# Mutating a minibinder on a Bacteroidota thioesterase

The binder covers a patch of β-strands and adjoining loops on a thioesterase domain-containing protein from Bacteroidota, along with the protein's N-terminal tail. This surface mixes arginines, small hydrophobic side chains and exposed backbone.

Target: MNSTSESNPRLDFFRARIGQSLKDGLSPLGRWLSGTLRAVDYGQISVEFSVREDMTNPMGVLHGGAAAAIMDDVVGMMVFTLGRDYGYTSVNLNCDFLSAARLGDVLTANARVVRAGRNIIHCECQIVKSEGKIVAKCASNLIQTGVKLPE

Starting 73-residue binder: MKYDLSPEDRRQAIALAREALAAVEADPDGDQIYSPAGPFQSKDANTIIMIPLSEDPAEQIRGLRELIAELEQ

Predicted structure:
């Protein structure tokens, strides 16, 4: 099922929860987003979301800010799968909003590491809807902080 | 058949995996984690295939070759 032999407690936590709601996640924003974990492996994660009314603009279209929140939260979870000893913080989230998603649409956010050293993690995330249409995408850089994470 | 994919999705998944393998093989720097491709998602969204990633490029290459072989079955 997983595509590598990598293992760590945070990756194992997510692997045990494939198919489950992320309402019990670490982030209050992530709990509000209430995604469903579709797939996870070392340095990559896929999360499903439904577009709710409170995520839309007055036209019933997924708000750009909500799309950004989805991608940032999913990137954060993807970084946790690396099992690093120290926390990372975002220095940017560069978003492209490419097509509309409407109330009731089902979305998948797919995040992955592009390149990661000890100090800097460069990653990407895409939100797709039915038939593989890309709703939004982002690139993000995260830097290592001095905050040691609990095991 | 490990993956339930349409012929078109299967071709696209294989192409993605082969592209990733070539990129990892061409990367001389084994000190950083490198993933040239993201998860593959089928058009009907029923299948998600994770593209192998490892801190060890040799293990990543092995995983990519295994994935390609599985997709070609």

All structures and binding changes here come from computation, not measurement. Each mutant is built on and compared with the incumbent, the best design so far. Mutated residues are the binder's, and the partners they contact are the target's.

## 1. I33V+I48V+M50L

Q: Strand residue Ile33 packs against target Tyr42 and Ala116. In a loop, Ile48 touches target Arg38, Ala39 and Ser46, while Met50 spans Ala39 to Asp41, Gln44 and Ile45. What do shorter side chains do?

A: The change is computed to be unfavorable. Val33 loses its Ala116 packing, Val48 only grazes the surface and Leu50 misses Ile45, suggesting insufficient reach.

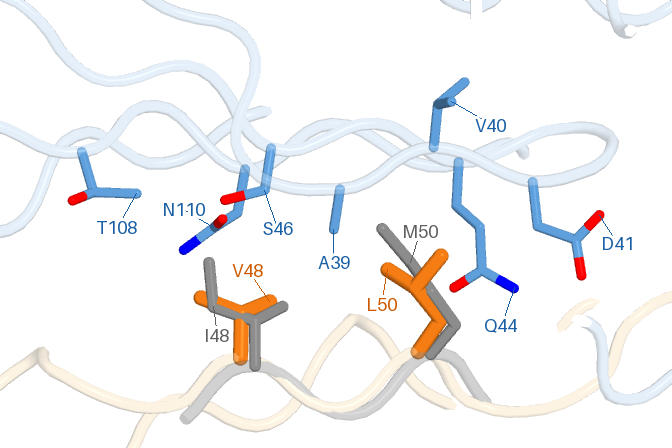
M50L and I48V near target Ala39, Gln44 and Ser46, with old side chains gray, new ones orange and target residues blue. The close-ups each come from a single predicted structure, whose polar contacts are dashed; the text follows the consensus of the predictions, so the two can differ.

## 2. A37D+Q41R

Q: Ala37 brushes target Arg112, and Gln41 packs on Thr108 and hydrogen-bonds to Asn110. How do charges fare at these loop positions?

A: They are computed to be unfavorable. Asp37 forms a salt bridge with Arg112 but sits near the target's like-charged Glu124. Arg41 gives up the glutamine's contacts and the binder shifts, probably outweighing the new bridge.

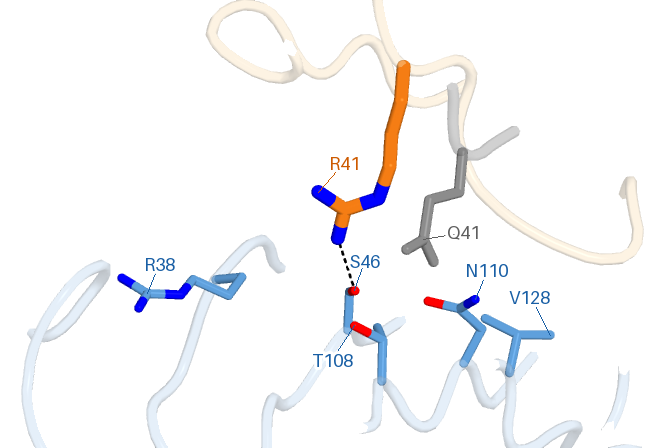
Q41R with target Arg38, Thr108 and Asn110.

## 3. I48H+E59F

Q: Ile48 lies against target Arg38, Ala39 and Ser46, and helix residue Glu59 hydrogen-bonds to Ser5. Do rings suit these sites?

A: This pair is computed to be unfavorable. His48 loses Ser46, Phe59 cannot make the hydrogen bond, and binder Ala45 releases Arg38. Any of these losses could contribute.

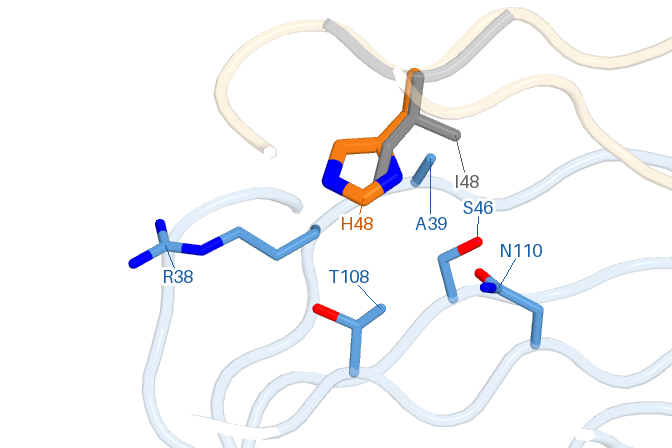
I48H with target Arg38, Ala39 and Ser46.

## 4. D27G+M50A

Q: Loop residue Asp27 forms a salt bridge with target Arg115, and Met50 covers the patch around Val40. What does trimming both do?

A: The result is computed to be strongly unfavorable, with no reliable binding pose. Alanine plausibly leaves Met50's patch uncovered, though glycine may also loosen its loop.

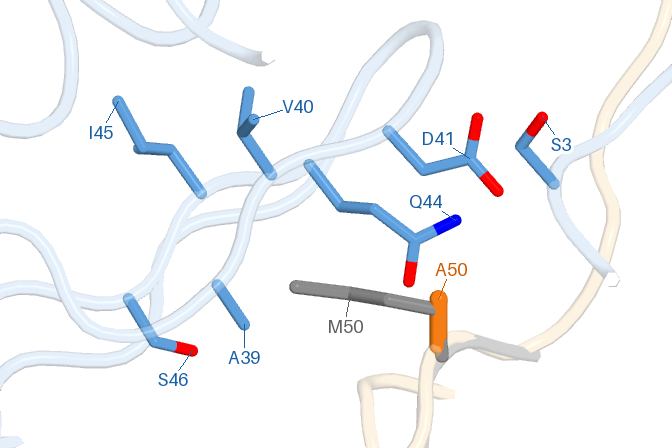
M50A with target Ala39, Val40, Gln44 and Ile45.

## 5. A37K+Q41E+M50L

Q: Ala37 skims target Arg112, Gln41 engages Thr108 and Asn110, and Met50 reaches Ile45. What about reversing mutant 2's charges and adding leucine?

A: The combination is computed to be strongly unfavorable. Lys37 brings positive charge near Arg112, Glu41 loses the hydrogen bond, and Leu50 again misses Ile45. Their shares of the penalty cannot be separated.

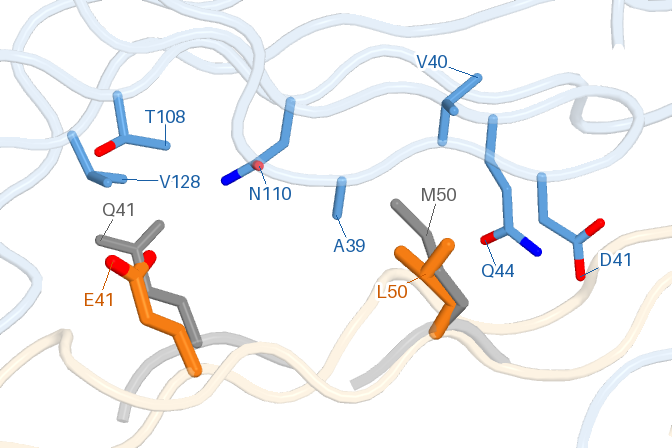
M50L and Q41E with target Val40, Gln44, Thr108 and Asn110.

## 6. I51L+E55H

Q: Ile51 bonds through its backbone to target Gln44. Glu55, in the same loop, bonds to Tyr42 and, through its backbone, to Glu6. How do leucine and histidine compare?

A: They are computed to be favorable, and this mutant becomes the incumbent. Both backbone bonds persist. His55 leaves Tyr42 to pack against and hydrogen-bond with Glu6, so replacing an acid beside another acid may be what helps.

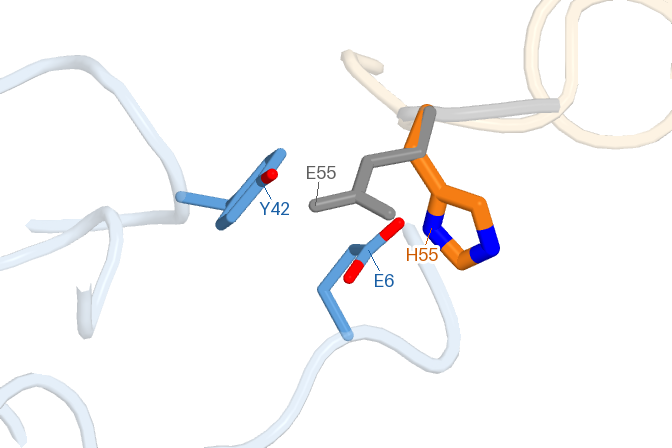
E55H with target Glu6 and Tyr42.

## 7. D27N+M50Q

Q: Asp27 pairs with target Arg115, and Met50 now rests on Ala39, Asp41, Gln44 and Ile45. What happens with amides at both positions?

A: The swap is computed to be favorable, and both mutations carry forward. Asn27 has no lasting contact, so the salt bridge appears dispensable. Gln50 packs on Ala39, Val40 and Gln44, and binder Asn46 gains a backbone bond to Arg38. Gln50 also misses Ile45, so its slender, polar shape may matter more than that contact.

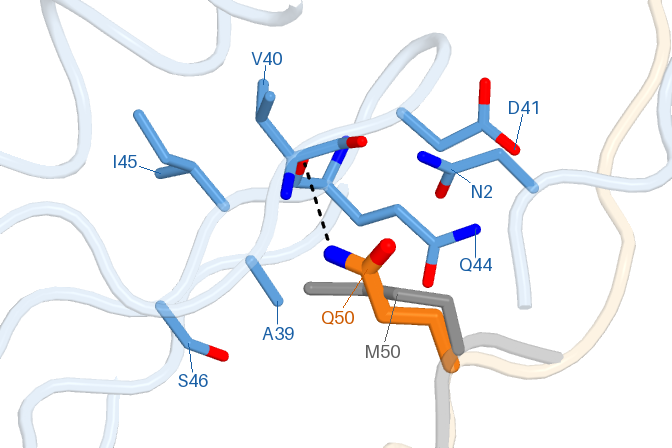
M50Q with target Ala39, Val40 and Gln44.

## 8. Q32V+I33V

Q: Gln32, just before the binder's strand, touches target Ala116, while Ile33 packs on Tyr42 and Ala116. What do valines change?

A: The effect is computed to be about neutral, and the incumbent stays. Val32 picks up Arg115 as binder Tyr34 loses it. Val33 retains Tyr42 and its backbone bond to Ala116, which may be enough.

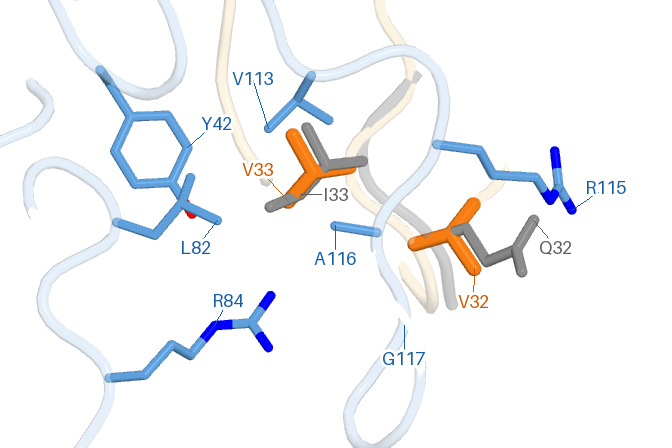
I33V and Q32V with target Tyr42, Arg115 and Ala116.

## 9. P39K+Q50F+L53A

Q: Pro39 rests on target Asn110, Gln50 on Ala39, Val40 and Gln44, and Leu53 on Tyr42 and Gly43. How does reshaping these loop contacts go?

A: It is computed to be strongly unfavorable, leaving the pose uncertain. Lost proline rigidity, crowding by Phe50 and a gap at Ala53 are all possible causes.

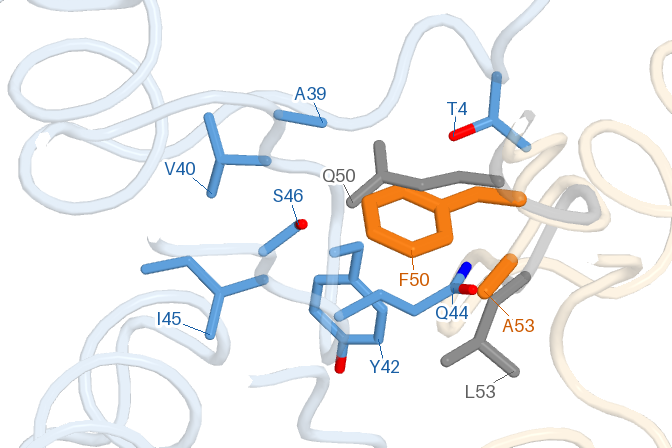
Q50F and L53A with target Val40, Tyr42 and Gln44.

## 10. I33S+P52F

Q: Ile33 packs on target Tyr42 and Ala116, while loop residue Pro52 grazes Ser3 and Thr4. What do serine and phenylalanine bring?

A: Together they are computed to be strongly unfavorable, and no dependable pose emerges. Serine lacks the hydrophobic bulk that valine preserves, and losing proline may relax the loop.

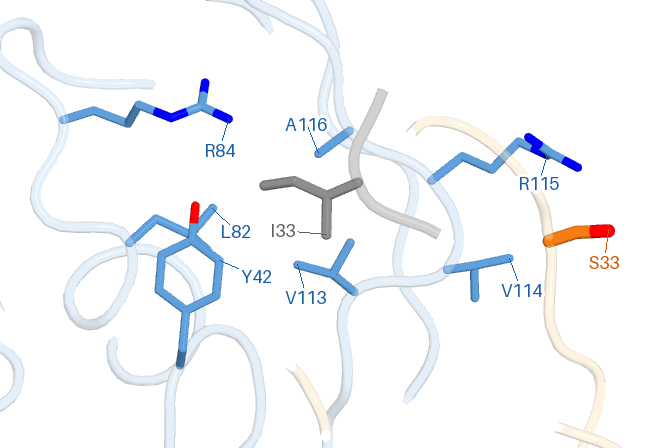
I33S, overlaid on the incumbent's pose, with target Tyr42 and Ala116.

## 11. P36D+P52Q

Q: Pro36 lightly touches target Arg112, as Pro52 does Ser3 and Thr4. What if both loop prolines become polar?

A: This mutant is computed to be strongly unfavorable, with no trustworthy pose. Such faint contacts explain little, so the prolines may matter for backbone shape.

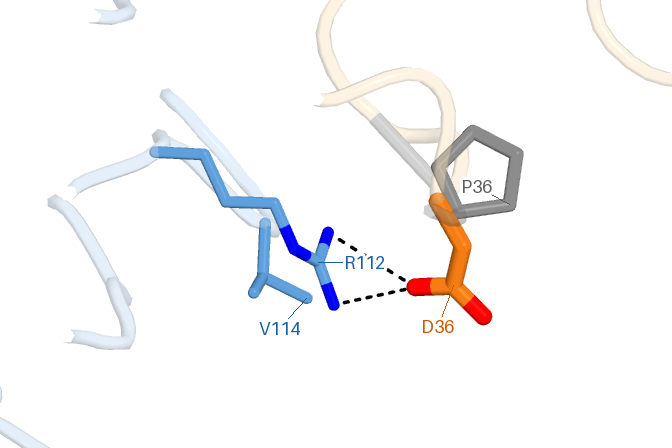
P36D with target Arg112 and Val114.

## 12. G38S+S54L+H55I

Q: Gly38's backbone bonds to target Arg112, while Ser54 and His55 hydrogen-bond to Glu6. How do these loop substitutions perform?

A: The trio is computed to be strongly unfavorable. Leu54 and Ile55 pack against the tail, but their side chains cannot bond to Glu6, probably a poor trade. Ser38 also loses its backbone bond, although binder Ala37 gains one to Arg112.

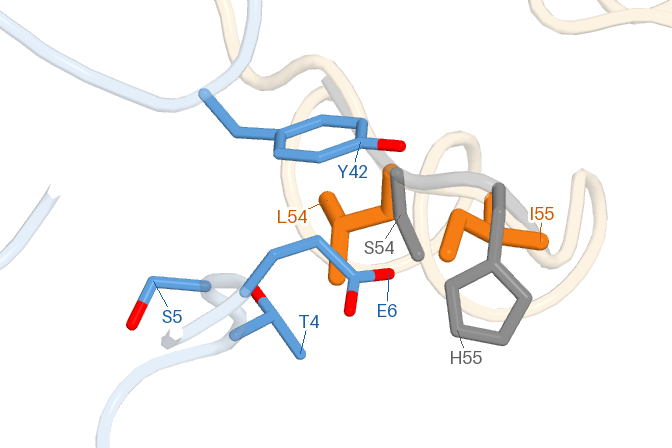
S54L and H55I with target Thr4, Ser5, Glu6 and Tyr42.

## 13. Y3F+S35V+A37V

Q: Tyr3 grazes target Met1 and Ala37 grazes Arg112. Strand residue Ser35 hydrogen-bonds to Arg112 and the backbones of Val113 and Val114. What does more hydrophobicity do?

A: It is computed to be strongly unfavorable, and the binder has no well-defined placement. Losing Ser35's hydroxyl is a likely cause, though it is not tested alone.

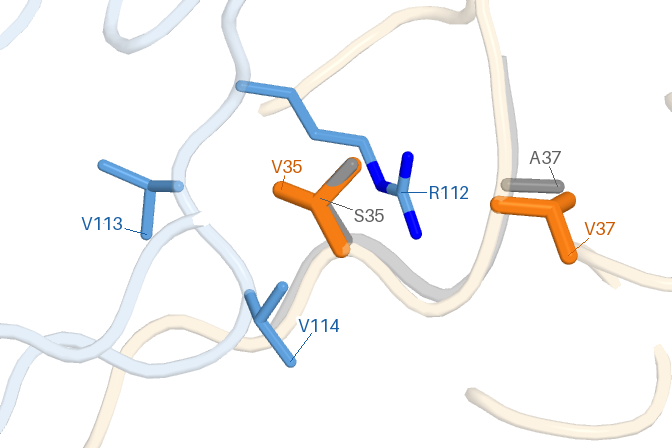
S35V and A37V with target Arg112, Val113 and Val114.

## 14. Y34D+L53Y

Q: Strand residue Tyr34 packs on target Arg115, and Leu53 on Tyr42 and Gly43. What about an acid and a larger ring?

A: The outcome is computed to be strongly unfavorable. Asp34 forms a salt bridge with Arg115 and Tyr53 reaches Val113, but binder Ile33 loses both Tyr42 and its backbone bond to Ala116. The new contacts seem to come at the expense of strand pairing.

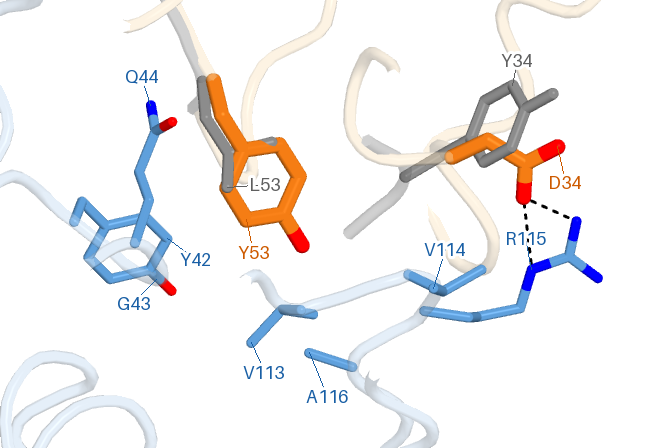
L53Y and Y34D with target Tyr42, Val113 and Arg115.

## 15. Y3L+D29E+L67N

Q: Tyr3 skims target Met1, while loop residue Asp29 and helix residue Leu67 have no persistent partners. Do such peripheral changes matter?

A: They are computed to be strongly unfavorable, yielding no credible pose. Interface contacts do not explain this, but asparagine in place of a helical leucine might destabilize the binder's fold.

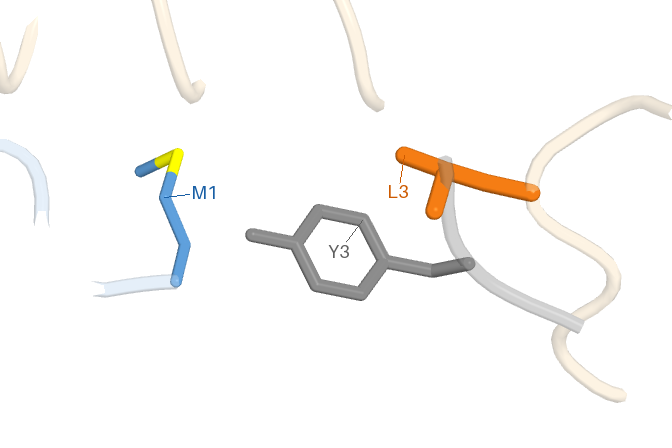
Y3L, overlaid on the incumbent's pose, with target Met1.

## 16. Y3L+Q41M+L53I

Q: Tyr3 brushes target Met1, Gln41 hydrogen-bonds to Thr108 and Asn110, and Leu53 touches Tyr42 and Gly43. How does this hydrophobic set fare?

A: It is computed to be favorable and takes over as incumbent. Met41 packs on Thr108 and Val128, Ile53 moves onto Gln44 and Val113, and binder Gln32 bonds to Arg115. Better packing may repay Gln41's lost bonds. Leu3 still only skims Met1, and its presence here points to D29E or L67N as mutant 15's problem.

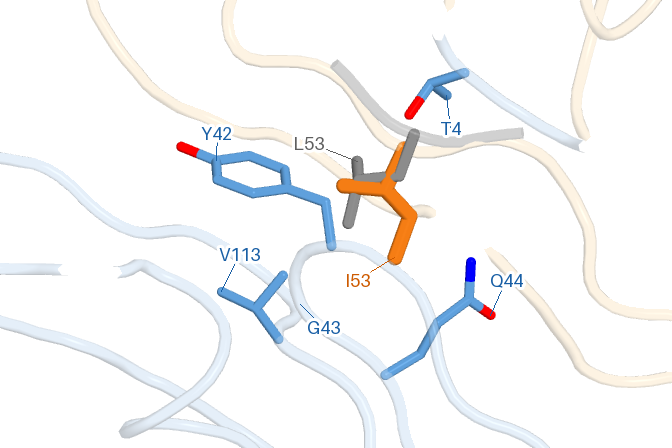
L53I with target Tyr42, Gln44 and Val113.

## What the predictions favor

The best design carries Y3L+D27N+Q41M+M50Q+I51L+L53I+E55H. It is predicted to bind far better than the start, with a confidently modelled interface.

Final binder: MKLDLSPEDRRQAIALAREALAAVEANPDGDQIYSPAGPFMSKDANTIIQLPISHDPAEQIRGLRELIAELEQ

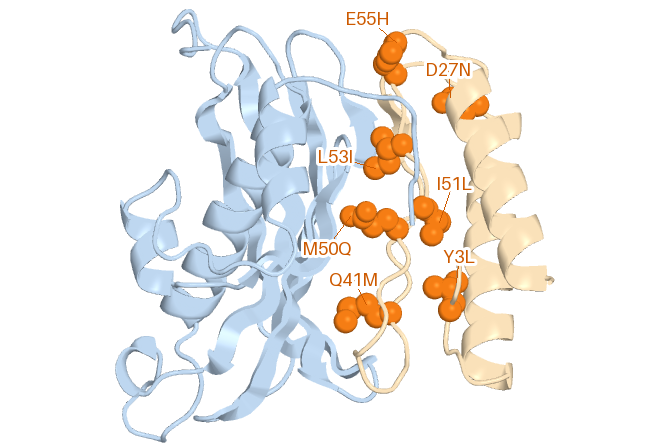
The final complex, with the target pale blue, the binder pale orange and mutated side chains as orange spheres.

The predictions favor a binder strand paired with target Val114 and Ala116, with isoleucine or valine at binder position 33 against Tyr42 and serine at 35 beside Arg112. In the binder's loops, they favor uncharged methionine at 41 over target Thr108 and Val128, isoleucine at 48 against Arg38, slender glutamine at 50 over Val40, and a medium aliphatic residue at 53. Target Glu6 appears to want hydrogen-bond donors such as binder Ser54 and His55.

Since mutations arrive in groups, the cautions are inferences too. The models argue against charge at binder position 41, very small or aromatic residues at 50 and 53, replacing the loop prolines, and adding salt bridges that disturb the strand pairing.